# Substitutions in a minibinder against a Microvirga response regulatory domain

The target was a response regulatory domain-containing protein from Microvirga.

Target sequence: MSVPCCMIVEDQALIGMSLEAYLEDAGFAIAGPFLTCADALQWLEHNTPQVAVLDMSLRDGTALPIAHALKERNTPFAVYSGLPFTAGLPAELQGVPWLEKPVPREELTQVITRLGRPTS

Starting binder sequence: HPVREIEKRVLDEVMEEAAEFVEEKLEEFGVESEEALEEVYGKLEFLKGQLEGFYERGLSLADFESELYFFLRVFKRIIRVILEEDRRRNQ

A model of the two together, with the target as the first chain:
């Protein structure tokens, strides 16, 4: 019985720890929260999660390189942002669920659980 | 708007409990470090912003209370971590 792994990339401790707690309660093992793009990419060098939650604004830039890496691996992910969805997003973010902060626990876990579900 | 008034009171109660917790822990740890004080009060202000966001979302009262007290629990854990780290650096 393997526990699905969810990667969290978020540089605000309150948000990251809240996401970790939400998703652990939903049955995920957690990778992170990673505070920087560099740390997340380093983890991805040797690991692949089943699903990810990405804040697009990080201390060292944007999460776009991470989104690119996840797309290459066919790993689904959602964006968790303080900004509303807008037109003109990069190709890596086309069709990606956009969760505007703050999101109630139940809504977030439902989205992530659906994304992390194996194909049936 | 009776539900909105109740939700505003819950928000105020949670923030008061958070502030009281911070004061209790600062005294318990004997914190004098300007860096630790700035970090702790910064987290308190950040908490307020997040909880006001839930108020603005217009959740049911039960959902609102649940989210606010959950964030309060996480907040208290973060404060303890910050202060334990500060104590280790200043022994």
């Amino acid at each position: 019985m393997s526990v699905p792994c969810c990667m969290i990339v978020e540089d605000q401790a309150l948000i990251g720890m809240s996401l970790e707690a939400y998703l652990e309660d939903a049955g995920f093992a957690i990778a992170g929260p990673f505070l920087t793009c560099a740390d997340a990419l380093q983890w991805l060098e040797h690991n692949t999660p089943q699903v990810a939650v990405l804040d697009m604004s990080l201390r060292d830039g944007t999460a776009l390189p991470i989104a690119h890496a996840l797309k290459e691996r066919n790993t689904p992910f959602a964006v968790y942002s303080g900004l509303p969805f807008t037109a003109g997003l990069p190709a890596e973010l086309q069709g990606v669920p956009w969760l505007e902060k703050p999101v109630p626990r139940e809504e977030l876990t439902q989205v992530i659980t659906r994304l992390g579900r194996p194909t049936s | 708007h009776p539900v909105r008034e109740i939700e505003k009171r819950v928000l105020d109660e949670v923030m008061e409990e958070a502030a009281e917790f911070v004061e209790e822990k600062l005294e318990e740890f004997g914190v004098e470090s300007e860096e630790a004080l700035e970090e702790v009060y910064g987290k308190l202000e950040f908490l307020k912003g997040q909880l006001e966001g839930f108020y603005e979302r217009g959740l049911s009262l039960a959902d609102f209370e649940s989210e606010l007290y959950f964030f309060l629990r996480v907040f208290k854990r973060i404060i303890r971590v910050i202060l334990e780290e500060d104590r280790r650096r200043n022994q």

All structures and effects on binding were computed predictions, not measurements.

## Phe46Leu

Phe46, on the binder's second helix, lay against the target's Gln12, Leu14 and Ile15. Replacing it with leucine was predicted to destabilize the complex, so the starting design remained the parent sequence. The variant could not be placed reliably on the target, but the smaller side chain may have covered this patch less well.

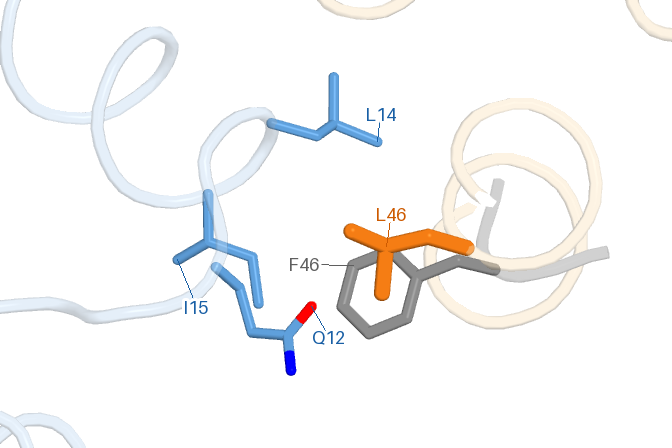
Phe46Leu beside target Gln12, Leu14 and Ile15, with the old side chain in gray, the new one in orange and target residues in blue. The close-ups each come from a single predicted structure, whose polar contacts are dashed; the discussion ignores those that don't recur across predictions.

## Arg77Leu

Arg77, on the binder's third helix, rested against target Met17. Leucine here was predicted to destabilize the complex and was not kept. No dependable binding geometry emerged, leaving it unclear why a nonpolar side chain fared worse beside methionine.

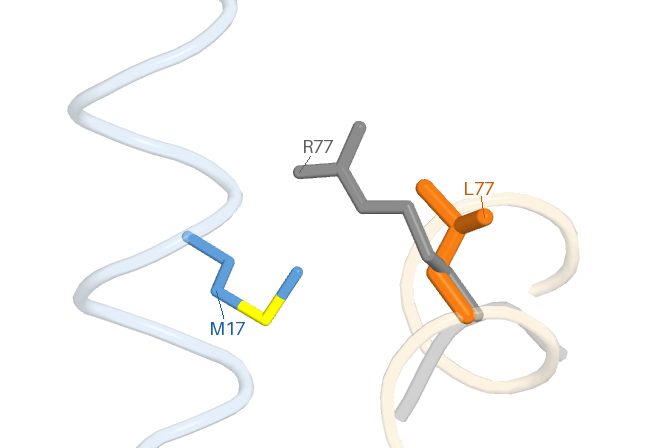
Arg77Leu next to target Met17.

## Glu67Arg

Glu67, on helix 3, touched the target's Pro104 and Arg105, hydrogen-bonded to Tyr22 and the Arg105 backbone, and formed a salt bridge with Arg105. Reversing its charge was predicted to destabilize the complex, and glutamate stayed. The variant's position was uncertain, but arginine would probably have turned attraction to Arg105 into repulsion.

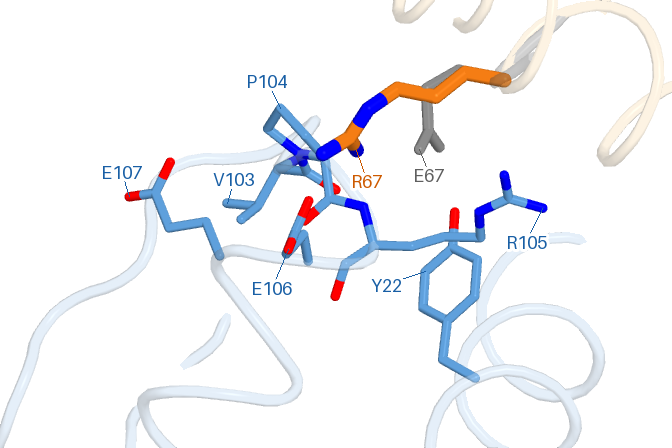
Glu67Arg laid onto the parent's pose, near target Tyr22, Pro104 and Arg105.

## Ile78Leu

Ile78, on helix 3, sat against the target's nonpolar Ala13, Leu14 and Met17. Its isomer leucine was predicted to stabilize the complex greatly, and this variant became the parent sequence. Leu78 touched the same residues, suggesting that shape mattered. Leucine branches farther from the backbone and favors helices more than isoleucine does, so it may have settled more easily onto the patch.

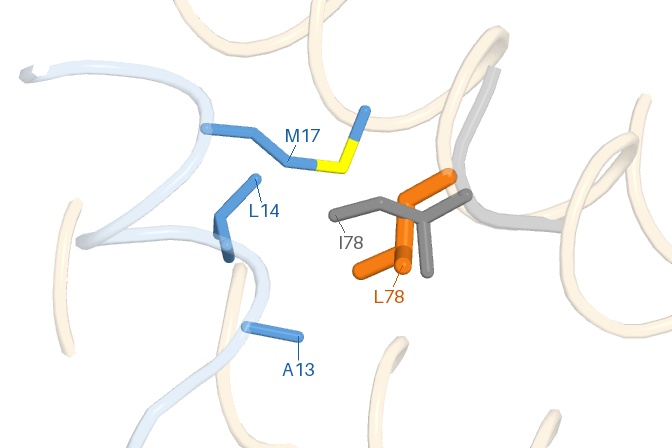
Ile78Leu against target Ala13, Leu14 and Met17.

## Phe54Met/Arg77Phe

Phe54, on helix 2, covered the target loop at Pro102, Val103 and Pro104, while Arg77 met target Met17. Together, methionine and phenylalanine were predicted to destabilize the complex severely, and both were dropped. The variant had no reliable bound arrangement, and the loss could not be divided between the substitutions.

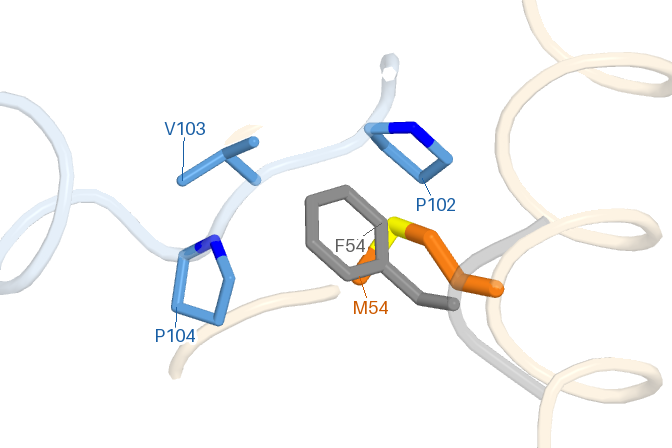
Phe54Met superimposed on the parent's pose, with target Pro102, Val103 and Pro104.

## Gln50Leu

Gln50, on helix 2, contacted target Ile15. Leucine left the predicted stability about unchanged, so the parent sequence kept glutamine. Leu50 reached target Pro102 as well as Ile15, but the added nonpolar contact brought no evident benefit in this background.

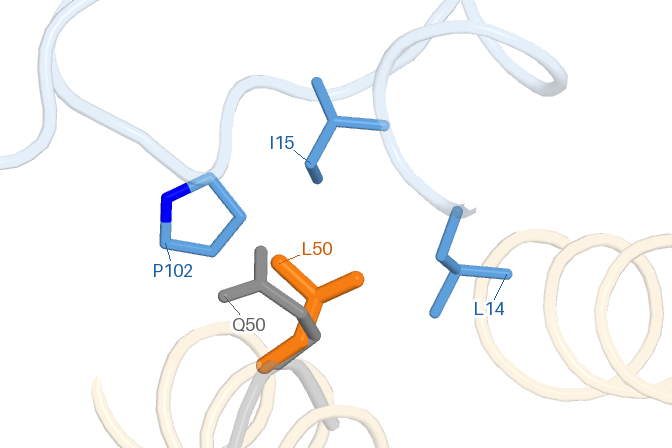
Gln50Leu with target Leu14, Ile15 and Pro102.

## Lys43Glu/Phe71Tyr

Lys43, on helix 2, only grazed target Ala13, while Phe71, on helix 3, lay against target Leu14 and Ser18. The paired substitutions were predicted to stabilize the complex, and both entered the parent sequence. Glu43 brushed Ala13 and Leu14, and Tyr71 kept the old ring's partners. These similar contacts did not reveal whether the reversed charge, the added hydroxyl or both were responsible.

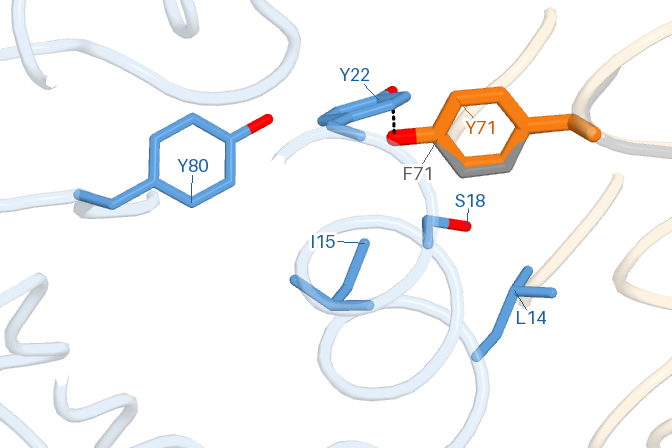
Phe71Tyr among target Leu14, Ile15, Ser18, Tyr22 and Tyr80.

## Glu43Asp/Phe75His

Glu43 lightly touched target Ala13 and Leu14, and Phe75, on helix 3, just reached Leu14. Introducing aspartate and histidine was predicted to destabilize the complex, so neither was retained. Each made only glancing contact with Leu14. Aspartate's poorer fit in helices or histidine's polarity beside a leucine could have contributed.

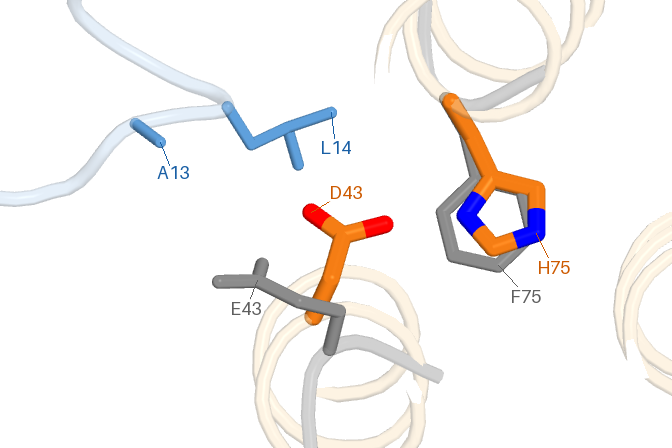
Glu43Asp/Phe75His near target Ala13 and Leu14.

## Tyr71Glu/Leu78Asn

Tyr71 contacted the target's Leu14 and Ser18, and Leu78 covered its Ala13, Leu14 and Met17. A large destabilization was predicted for this variant, which was set aside. Its binding geometry was unresolved. Charged and polar groups give up favorable contacts with water when buried, so either substitution may have been costly on this largely nonpolar surface.

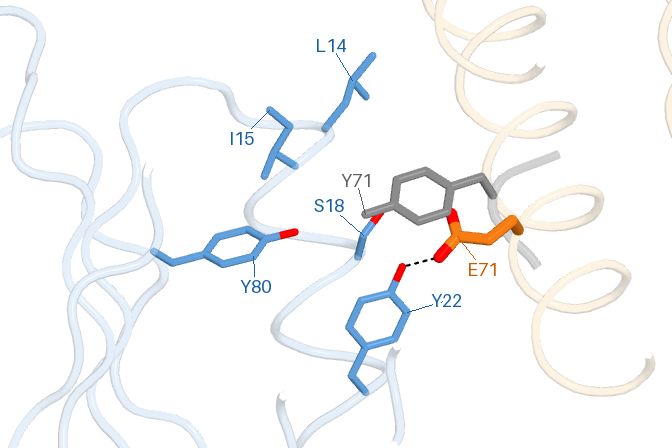
Tyr71Glu among target Leu14, Ile15, Ser18, Tyr22 and Tyr80.

## Arg57Lys

Arg57, on helix 2, hydrogen-bonded to the backbone of target Pro102 and formed a salt bridge with target Glu107. Lysine made little difference to predicted stability, and arginine stayed. Lys57 lost the salt bridge but kept the hydrogen bond and leaned against Pro102, while binder Glu43 gained a hydrogen bond to target Gln12. The salt bridge seemed either dispensable or offset by these contacts.

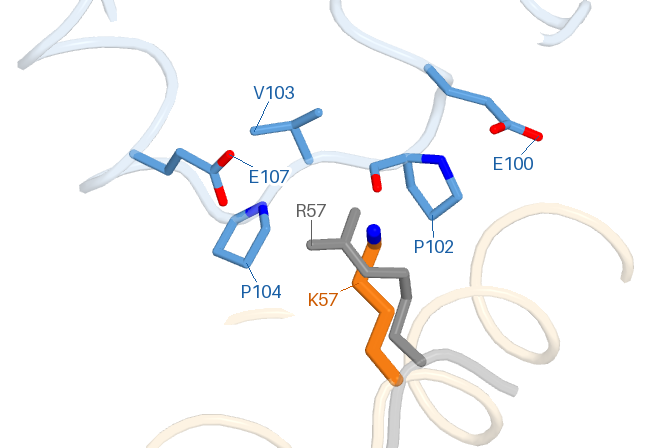
Arg57Lys near target Glu100, Pro102 and Glu107.

## Arg57Val

Valine replaced the same arginine, the partner of target Pro102 and Glu107. The complex was predicted to be about as stable as before, and the parent sequence was unchanged. Val57 only skimmed Pro102 and made neither polar interaction. Those bonds probably contributed little overall, as often happens where water competes for them.

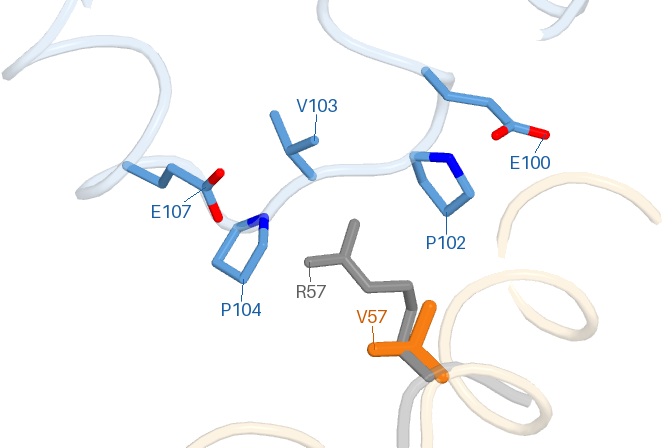
Arg57Val near target Glu100, Pro102 and Glu107.

## Leu78Phe

Leu78 occupied the target patch formed by Ala13, Leu14 and Met17. Phenylalanine was predicted to destabilize the complex and was not adopted. The ring touched the same residues, but binder Phe54 lost target Val103 and binder Phe70 lost target Ser18, although Arg57 gained a hydrogen bond to the backbone of target Glu100. The extra bulk may have shifted the binder and loosened distant packing.

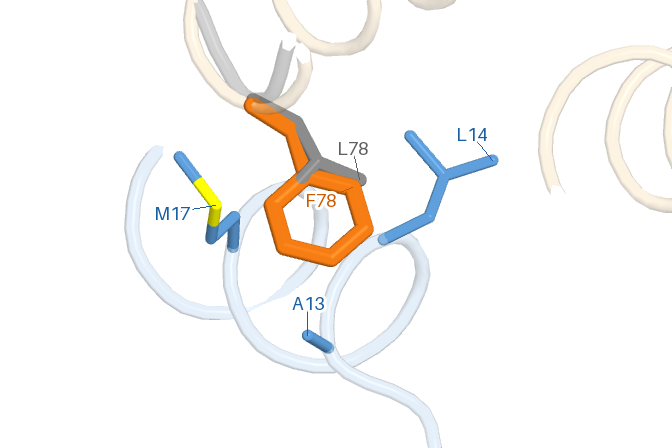
Leu78Phe against target Ala13, Leu14 and Met17.

## Phe54Met

Phe54, which spanned target Pro102, Val103 and Pro104, was now changed alone. Methionine was predicted to destabilize the complex, so phenylalanine remained. Met54 reached only Pro102, and binder Tyr71 lost contact with target Ser18. Aromatic rings pack well against prolines, and a narrow, flexible chain probably could not supply the same broad surface.

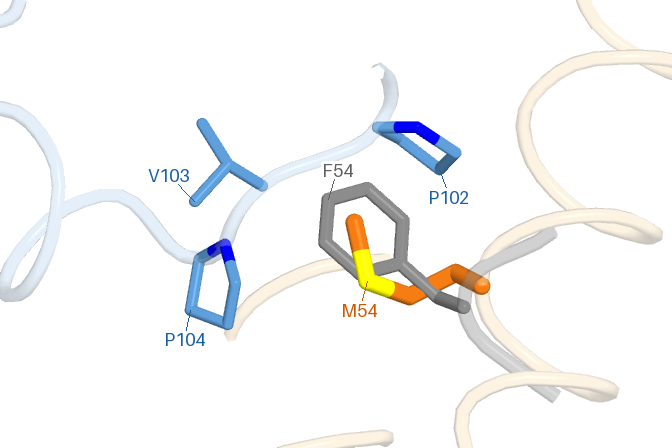
Phe54Met beside target Pro102, Val103 and Pro104.

## Tyr71Phe

Tyr71, which lay against target Leu14 and Ser18, was returned to phenylalanine with Glu43 left in place. Removing the hydroxyl was predicted to destabilize the complex, and tyrosine was kept. Phe71 had the same partners, and Glu43 gained a hydrogen bond to target Gln12. This variant isolated a benefit of tyrosine, though the contacts did not explain it.

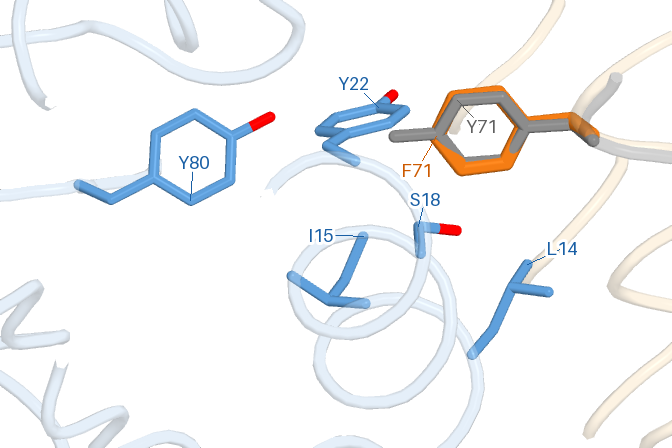
Tyr71Phe among target Leu14, Ile15, Ser18, Tyr22 and Tyr80.

## Arg57Asp

Aspartate took the place of Arg57, which bonded to target Pro102 and Glu107. The prediction was a less stable complex, and the substitution was discarded. Asp57 lost both bonds and touched target Pro104 instead. Because valine had been tolerated without those bonds, a likelier cause was the negative charge near the target's Glu100 and Glu107.

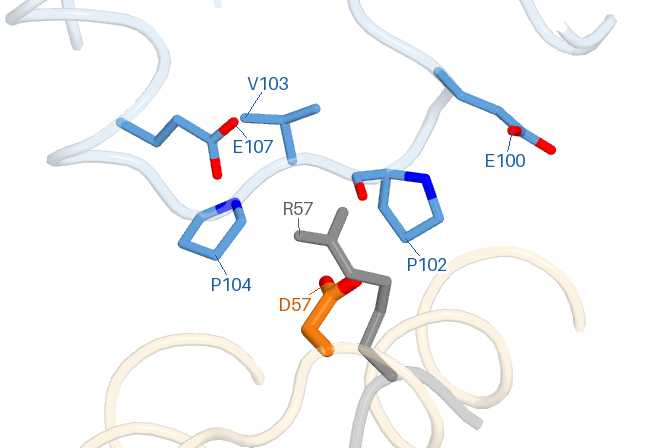
Arg57Asp near target Glu100, Pro102, Pro104 and Glu107.

## Phe70Ile/Leu78Met

Phe70, on helix 3, nestled among target Ser18, Ala21, Tyr22 and Arg105, while Leu78 met target Ala13, Leu14 and Met17. This pair of substitutions was predicted to destabilize the complex strongly and was not carried forward.

Met78 preserved leucine's contacts, but Ile70 kept only Tyr22 and Arg105. The binder's Phe54 and Leu59 both lost target Pro104, and its Glu67 lost the Arg105 salt bridge while gaining a hydrogen bond to Tyr22. Removing the ring may have unsettled this region, although methionine could have shared the blame.

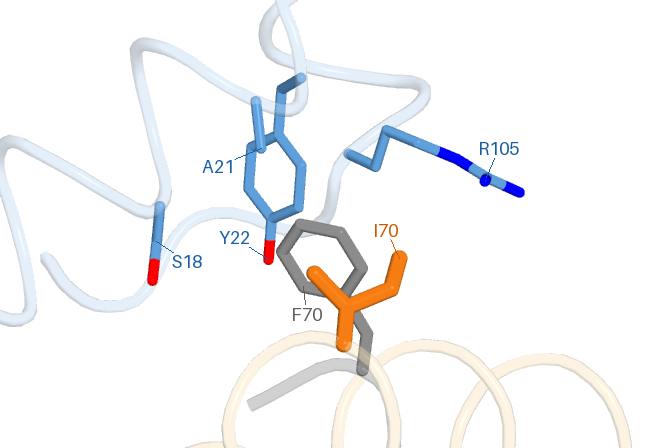
Phe70Ile with target Ser18, Ala21, Tyr22 and Arg105.

## Gln50Leu with Glu43 and Tyr71 present

Gln50, still against target Ile15, was again replaced by leucine. This time the substitution was predicted to stabilize the complex, and it joined the parent sequence. Leu50 touched target Ile15 and Pro102 as before, while Glu43 gained a hydrogen bond to target Gln12 and Tyr71 lost contact with target Leu14. Leucine plausibly suited its nonpolar neighbors, but its earlier neutral result suggested that the benefit depended on Glu43, Tyr71 or both.

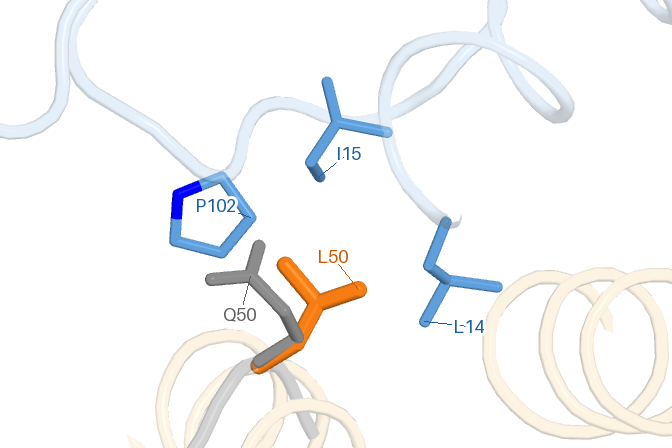
Gln50Leu with target Leu14, Ile15 and Pro102.

## Val14Ile/Arg57Lys

The binder's Val14, on helix 1, had no consistent contact with the target, whereas Arg57 bonded to target Pro102 and Glu107. Predicted stability was essentially unchanged, and neither substitution was kept. Ile14 likewise found no steady partner, and Lys57 retained only the Pro102 backbone hydrogen bond, again suggesting that the salt bridge mattered little.

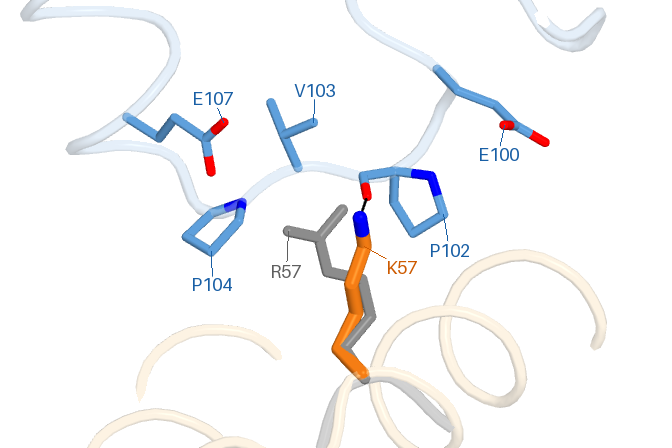
Arg57Lys near target Glu100, Pro102 and Glu107.

## The best design: Lys43Glu/Gln50Leu/Phe71Tyr/Ile78Leu

Together, these substitutions were predicted to stabilize the complex greatly relative to the starting design.

Best binder sequence: HPVREIEKRVLDEVMEEAAEFVEEKLEEFGVESEEALEEVYGELEFLKGLLEGFYERGLSLADFESELYFYLRVFKRLIRVILEEDRRRNQ

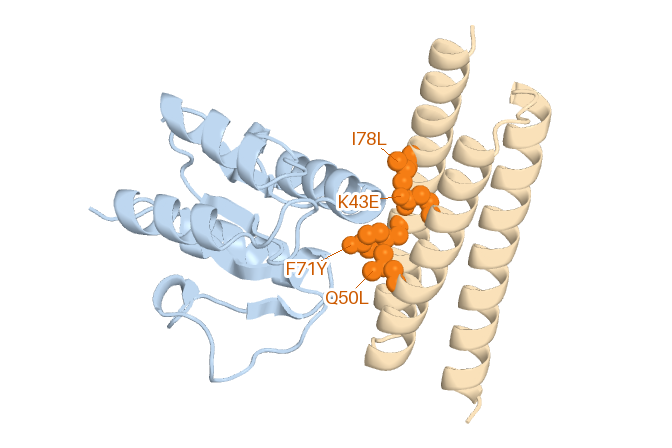
The whole complex, with the target in pale blue, the binder in pale orange and the Lys43Glu/Gln50Leu/Phe71Tyr/Ile78Leu side chains as orange spheres.

## What the target wanted from a binder

The predictions favored well-fitted nonpolar side chains from binder helices 2 and 3 against the target's Ala13, Leu14, Ile15 and Met17. Binder position 78 preferred leucine to isoleucine or phenylalanine, and position 50 benefited from leucine once Glu43 and Tyr71 were present. Aromatic residues were favored at Phe46, at Tyr71 with its hydroxyl, and at Phe54 against the target's Pro102 loop. Phe70 probably mattered too, though it was never changed alone. The binder's Leu47, Leu59, Ser66 and Val74 also made contacts but were not varied.

Among charged binder residues, the predictions favored keeping Glu67 opposite target Arg105, and arginine over leucine at position 77. Position 57 accepted arginine, lysine or valine. The changes to avoid were a positive charge at 67, a negative charge at 57, loss of the rings at 46 or 54, and small polar or charged residues at 71 and 78 together.